A protein that binds the PPOX class probable F420-dependent enzyme from Actinomycetes has to satisfy several kinds of chemistry at once. The site considered here combines strands bearing small nonpolar side chains, loops that present tryptophan and tyrosine rings, and a scattering of charged groups. A partner must cover the nonpolar surface without crowding it, and must compensate any polar group that it takes out of water.

The target sequence is: MPKAPLPDDVSAFLAGPHPAVMATTGPAGPVSVATWYLWEDGRVLVNLDESRKRLDHLRADPRVSLTVLADGDWYTHVSVQGRVVDLHDDVDLADIDRLARHYTGSAYKRRDRRRVSAWIDVDRWHGWGRLENTDVDHHRRG

The starting design, a helical minibinder of 90 residues, is: GGEDRRALMQAYRDASAEFTAHEKELRRLLDAGKADLEEVEAALAFIKTARAQLGRLSKSSDAKQAREDVLEIAGAIRGLMNNVEENARS

All structures and changes in binding described here come from computation, not from measurement. The binder meets the target mainly through its second and third helices. Each step applies one or more mutations to the current lead, the best design up to that point, and is judged against it.

The first step is Glu38Leu, in the binder's second helix. The glutamate lies against the target's Trp36, Ile96 and Tyr108, and hydrogen-bonds to Thr35 and the backbone of Trp36. The mutation is computed to be favorable, and the variant becomes the current lead. Leucine keeps the same neighbors and the hydrogen bond from its own backbone to Tyr108, but gives up the side-chain hydrogen bonds. Those bonds probably do not repay the cost of partly burying a charge.

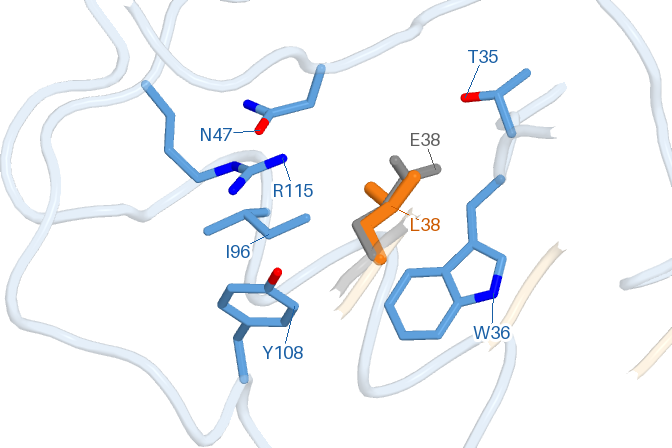
Glu38Leu, with the old side chain in gray, the new one in orange, and target residues including Thr35, Trp36, Ile96 and Tyr108 in blue. In every panel, a dashed line is a polar contact in that particular model; the description keeps to bonds found in a majority of the models.

Ala43Phe enlarges a second-helix residue that only grazes the target's Ala34. The predicted effect is positive, and the mutation is carried forward. The ring rests on Ala34, while the binder's Leu80 moves from that residue to the target's Val21 and Ser32. Better coverage of the strand surface seems to outweigh the loss of a hydrogen bond from binder Asp36 to target Tyr108 and of contact between binder Thr49 and target Leu69.

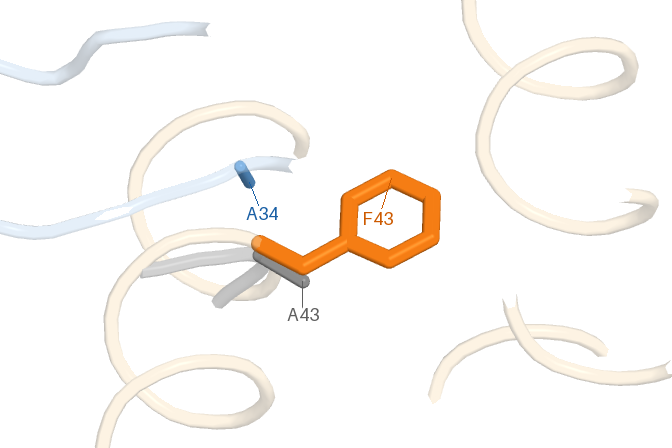
Ala43Phe beside the target's Ala34.

In the third helix, Ile77Phe replaces a side chain that leans on the target's Trp74. This is computed to be unfavorable, and isoleucine stays. Phenylalanine still meets Trp74, but the binder's Thr49 and Ala52 lose touch with target Gly72, and its Gln53 no longer bonds to the Trp74 backbone. Although binder Asp69 gains a hydrogen bond to target Tyr75, the larger ring appears to disturb the fit along this loop.

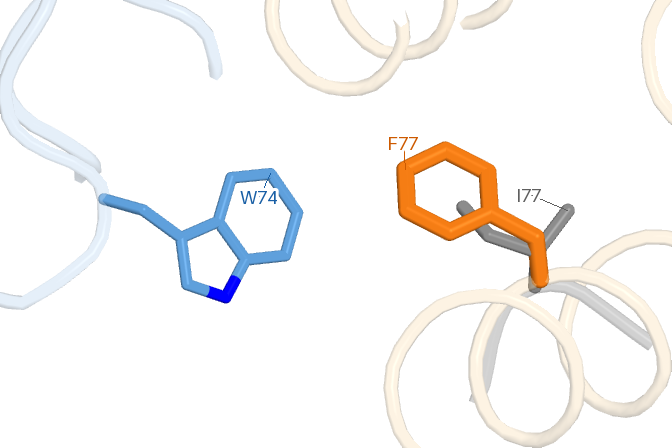
Ile77Phe beside the target's Trp74.

Leu38Phe puts a ring where leucine sits among the target's Thr35, Trp36, Ile96 and Tyr108. The predicted effect is strongly negative, so the current lead stands. Phenylalanine loses Ile96 and instead meets the target's polar Asn47 and Arg115. A likely explanation is that a broad, rigid ring cannot settle into the space that a slimmer chain occupies.

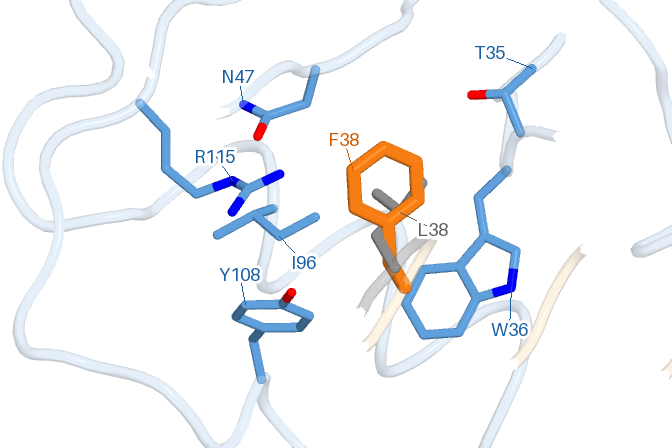
Leu38Phe among the target's Trp36, Asn47, Ile96, Tyr108 and Arg115.

The next mutation, Ala45Leu, extends a second-helix residue in contact with the target's Pro19. It is computed to be neutral and is not kept. Leucine reaches the target's Tyr103 as well as Pro19, which shows that an added contact need not bring a predicted gain.

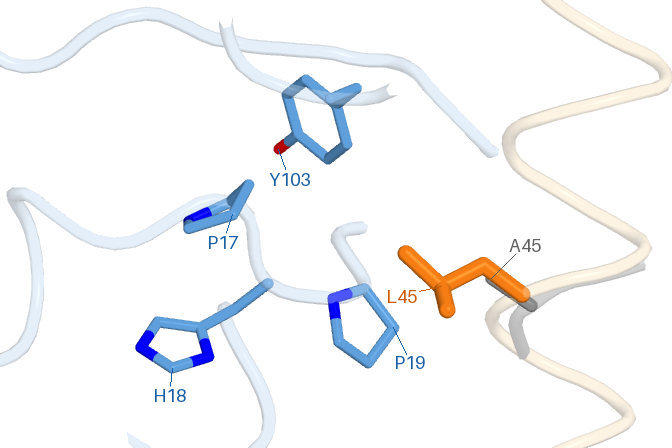
Ala45Leu with the target's Pro17, His18, Pro19 and Tyr103.

Asp36Glu, Ala42Val and Ile77Thr are made together. The binder's loop residue Asp36 forms a salt bridge with target Arg115 while lying near the like-charged Asp49; Ala42 touches the target's Ala34 and Thr35, and Ile77 its Trp74. The combination is computed to be strongly unfavorable and is discarded. Glu36 keeps the same charged neighbors, Val42 adds contact with the target's Pro19 and Trp36, and Thr77 scarcely reaches Trp74. Nearby, binder Leu37 parts from target Arg110, and Leu38 loses both target Ile96 and its backbone bond to Tyr108. Crowding at position 42 and poorer packing at 77 are plausible causes, but the mutations cannot be separated.

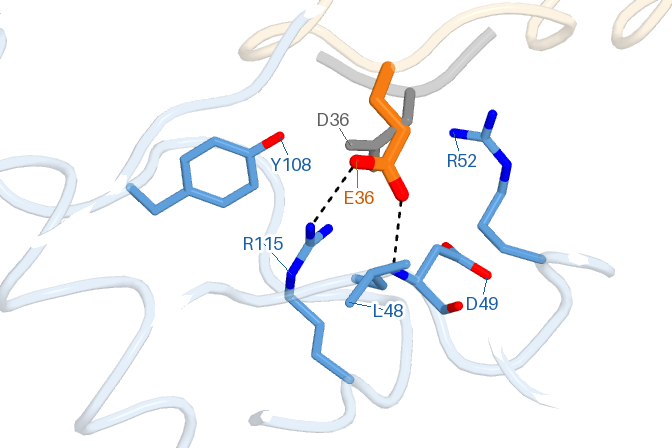
Asp36Glu near the target's Asp49, Arg52, Tyr108 and Arg115.

Ile77Leu changes only the branching of the side chain that meets the target's Trp74. The predicted effect is negligible, and the current lead keeps isoleucine. Leucine preserves the contact, suggesting that a medium-sized aliphatic group suits this spot in either shape.

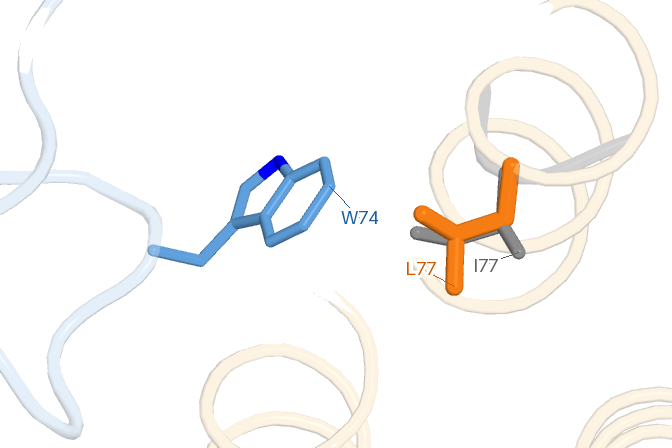
Ile77Leu next to the target's Trp74.

Arg56Thr shortens a second-helix side chain that hydrogen-bonds to the backbone of target Gly72. Predicted binding is essentially unchanged, and the mutation is set aside. Threonine makes no lasting contact with the target, so the arginine's bond seems to be worth little, perhaps because water serves the backbone about as well.

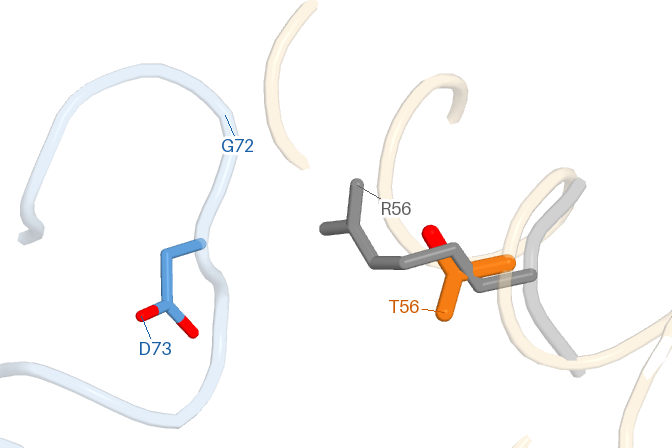
Arg56Thr with the target's Gly72 and Asp73.

Another step combines Glu39Gln, Glu41Asp and Phe46Leu along the second helix. Glu39 touches the target's Val33 and forms salt bridges with its Arg52 and Arg54, Glu41 lies on target Trp36, and Phe46 covers the target's Pro19, Ala20, Val21, Leu69 and Trp74. The set is computed to be neutral and is not adopted. Gln39 retains only a hydrogen bond to Arg52, Asp41 stays on Trp36, and Leu46 covers the old patch except for Ala20. Gains elsewhere, including a hydrogen bond from binder Thr49 to the backbone of target Gly72, may offset the lost salt bridges.

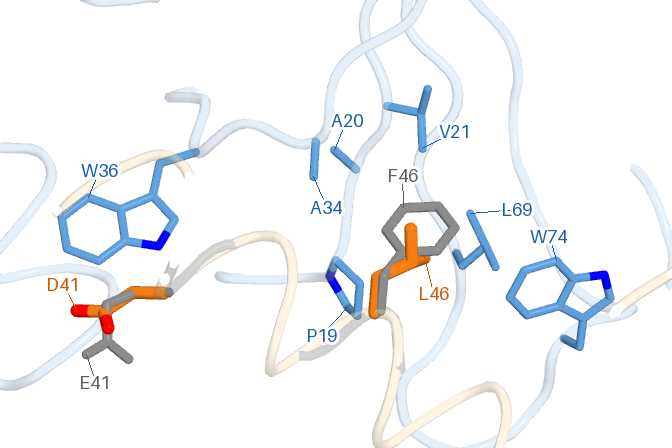
Phe46Leu and Glu41Asp with target residues including Pro19, Val21, Trp36, Leu69 and Trp74.

Leu38Gln, Phe46Val and Asn87Asp also come as a group. Leu38 sits among the target's Thr35, Trp36, Ile96 and Tyr108, Phe46 spans the nonpolar patch from Pro19 to Trp74, and Asn87, in the third helix, just brushes target Arg52. The predicted effect is positive, and all three mutations enter the current lead. Gln38 keeps the packing on Trp36, Ile96 and Tyr108 and hydrogen-bonds to target Thr35 and the backbones of Trp36 and Asn47. Val46 contacts only Trp74, and Asp87 forms a salt bridge with target Arg54. Uncharged hydrogen bonding, reduced bulk and charge pairing could each help, and this step alone does not distinguish them.

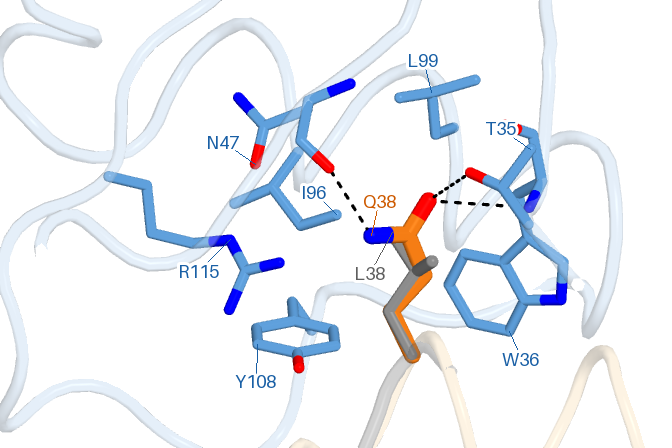
Leu38Gln among the target's Thr35, Trp36, Asn47, Ile96 and Tyr108.

Arg56Lys keeps the positive charge of the residue that bonds to the backbone of target Gly72. Its predicted effect is neutral, so arginine remains. Lysine makes the same bond, while binder Thr49 loses contact with target Asp73 and the salt bridge from binder Asp87 to target Arg54 lapses. Together with the threonine variant, this points to a tolerant position.

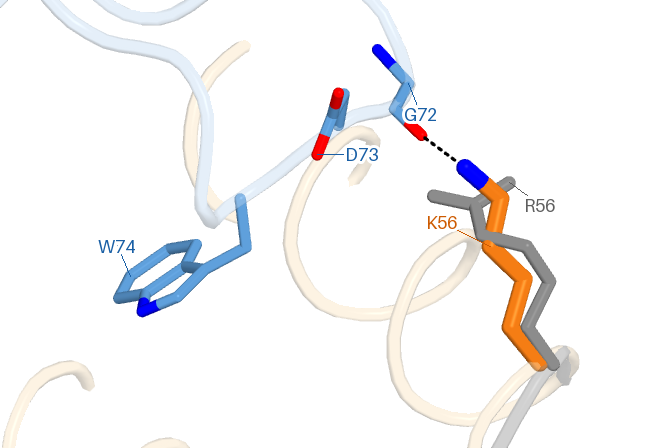
Arg56Lys with the target's Gly72, Asp73 and Trp74.

Ile73Met alters another third-helix residue that rests on the target's Trp74. The computation shows no appreciable change, and the current lead is retained. Methionine meets the same ring, apparently supplying an equivalent nonpolar surface.

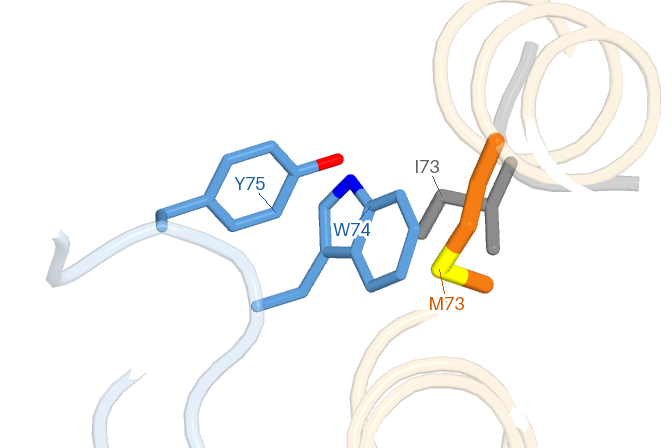
Ile73Met beside the target's Trp74 and Tyr75.

With Val46Ser, a small polar residue replaces the valine that touches target Trp74. The mutation is computed to be unfavorable and is dropped. Serine only skims Trp74 and the neighboring Pro19, Ala20, Val21 and Leu69. New hydrogen bonds from the binder's Glu86 and Asp87 to target Lys53 do not make up the difference. Position 46 probably needs some hydrocarbon to set against this patch, which offers a hydroxyl little in return for lost water.

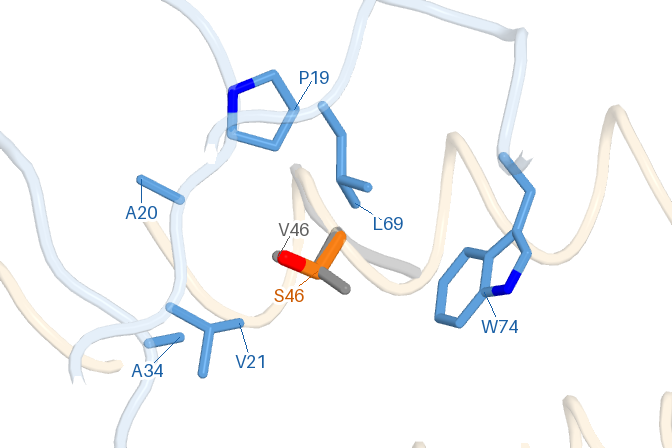
Val46Ser with the target's Pro19, Ala20, Val21, Leu69 and Trp74.

Ser90Trp changes the binder's C-terminal residue, which has only marginal contact with target Lys53. The predicted effect is negligible, and serine is kept. Tryptophan lies against the target's Ser51 and Arg52, and the binder's Glu86 and Asp87 again bond to Lys53. These added contacts do not explain the absence of a gain.

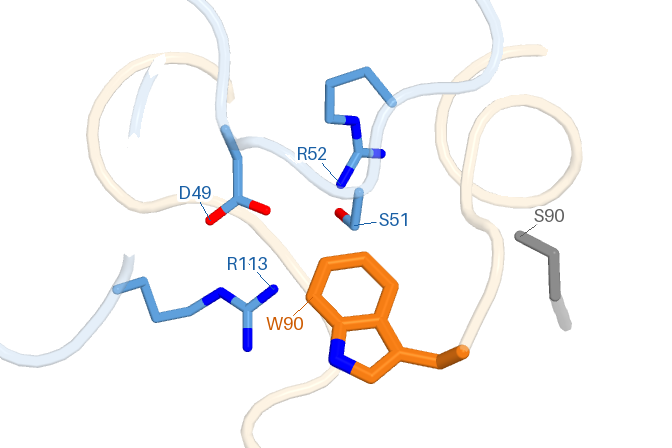
Ser90Trp, with the old binder laid onto the new pose, near the target's Asp49, Ser51, Arg52 and Arg113.

The next step joins Gln38Ala, Phe43Met and Leu57Trp. Gln38 packs and hydrogen-bonds in the pocket around the target's Trp36 and Tyr108, Phe43 covers target Ala34, and Leu57, in the second helix, hardly reaches target Tyr75. Together they are computed to be unfavorable, and none is carried forward. Ala38 loses the side-chain hydrogen bonds and the contact with target Ile96, Met43 stays on Ala34, and Trp57 settles against Tyr75. Among other shifts, binder Ala76 leaves target Trp74. An underfilled pocket at position 38 is a reasonable suspect, although the other mutations may share the blame.

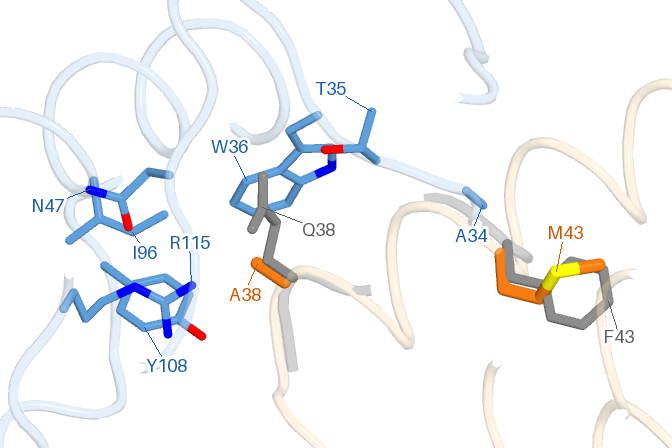
Gln38Ala and Phe43Met with target residues including Ala34, Thr35, Trp36, Ile96 and Tyr108.

Gln38Leu, made alone, removes the amide that bonds to the target's Thr35 and the backbones of Trp36 and Asn47. It is computed to be neutral, and glutamine stays. Leucine packs against the target's Thr35, Trp36, Ile96 and Tyr108, so the amide's bonds seem roughly to cover the cost of taking it out of water. The earlier gain from Leu38Gln, Phe46Val and Asn87Asp therefore probably arises at position 46, position 87 or both.

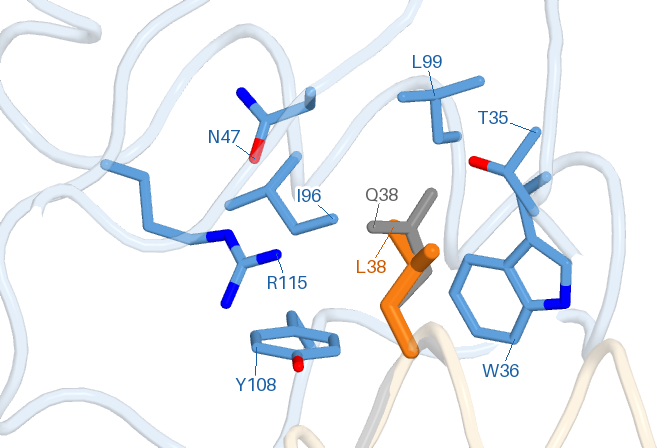
Gln38Leu among the target's Thr35, Trp36, Asn47, Ile96 and Tyr108.

Gly1Ser modifies the binder's N-terminus, which has no persistent contact with the target. The predicted effect is neutral, and the mutation is not retained. Serine likewise stays clear of the target. The salt bridge between binder Asp87 and target Arg54 disappears, a change that the contacts of position 1 cannot account for.

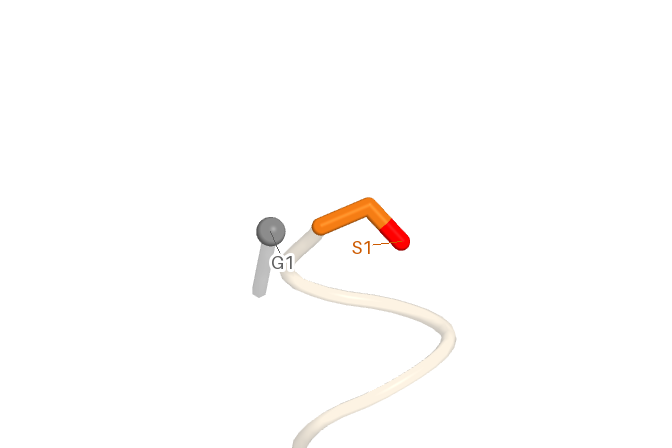
Gly1Ser, with no target residue close enough to be drawn.

Glu41Lys reverses the charge of a side chain lying on the target's Trp36. Predicted binding hardly moves, leaving the current lead in place. Lysine rests on the same ring, which suggests that the contact depends on the carbon portion of the side chain more than on its charge.

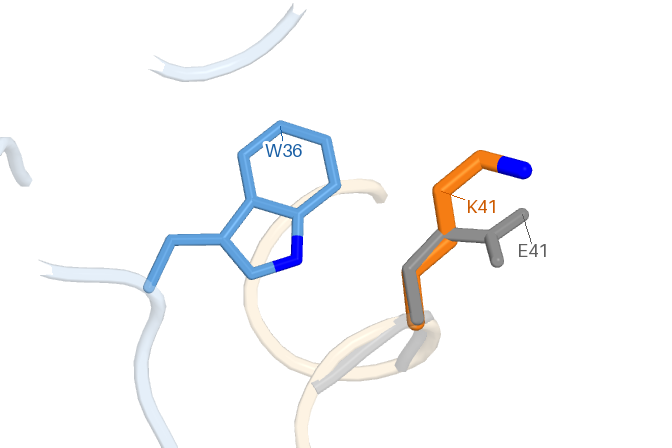
Glu41Lys beside the target's Trp36.

Gln38Met substitutes a flexible thioether chain for the glutamine that hydrogen-bonds to the target's Thr35, Trp36 and Asn47. The mutation is computed to be neutral and is not taken up. Methionine contacts the target's Thr35, Trp36, Ile96 and Tyr108 and keeps the backbone bond to Tyr108, while the salt bridge from binder Asp87 again lapses. As with leucine, an uncharged chain of suitable size appears to be sufficient.

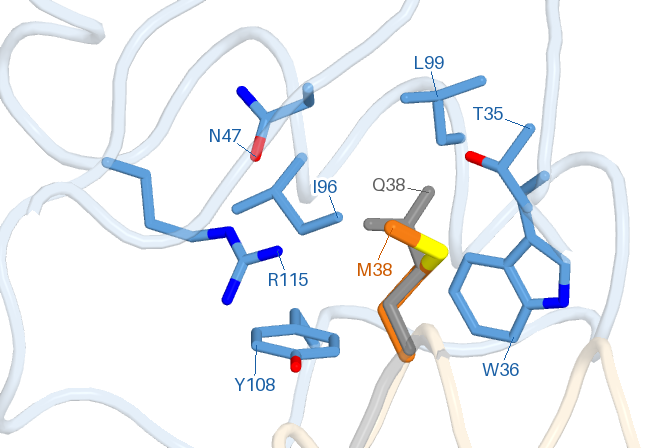
Gln38Met among the target's Thr35, Trp36, Ile96, Leu99 and Tyr108.

The best design of the series is thus the lead formed by Leu38Gln, Phe46Val and Asn87Asp. Relative to the start it carries Glu38Gln, Ala43Phe, Phe46Val and Asn87Asp. Their combined predicted effect is strongly positive, and the interface is modelled with confidence.

Its sequence is: GGEDRRALMQAYRDASAEFTAHEKELRRLLDAGKADLQEVEAFLAVIKTARAQLGRLSKSSDAKQAREDVLEIAGAIRGLMNNVEEDARS

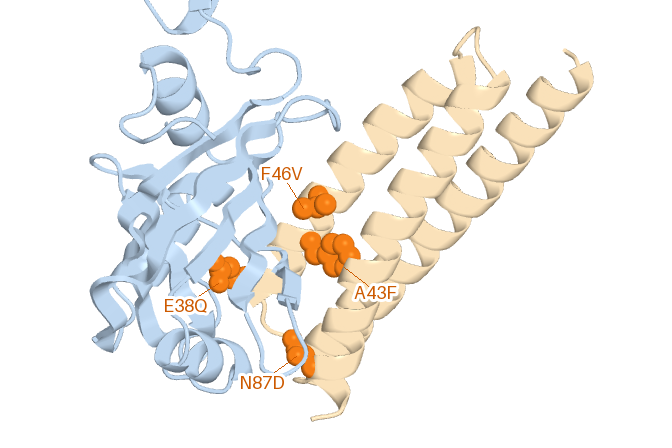
The whole final complex, with the target in pale blue, the binder in pale orange and the side chains that differ from the start as orange spheres.

Against this target, the predictions favor an uncharged, nonaromatic side chain of medium size at binder position 38, in the pocket formed by the target's Thr35, Trp36, Ile96 and Tyr108. Glutamine, leucine and methionine serve about equally. Phenylalanine is preferred to alanine at position 43, over target Ala34. Around the target's Trp74, the predictions favor moderate aliphatic groups on the binder: valine at 46, isoleucine or methionine at 73, and isoleucine or leucine at 77.

The best design also pairs its Asp36, Glu39 and Asp87 with target arginines, although no variant isolates a benefit from these salt bridges, and the one from Asp87 comes and goes at no evident cost. Binder positions 1, 41, 45, 56 and 90 are indifferent to the substitutions tried. The predictions argue against glutamate and especially phenylalanine at 38, serine at 46, and phenylalanine at 77. Alanine at 38, valine at 42 and threonine at 77 also deserve caution, though each appears only as part of an unfavorable combination.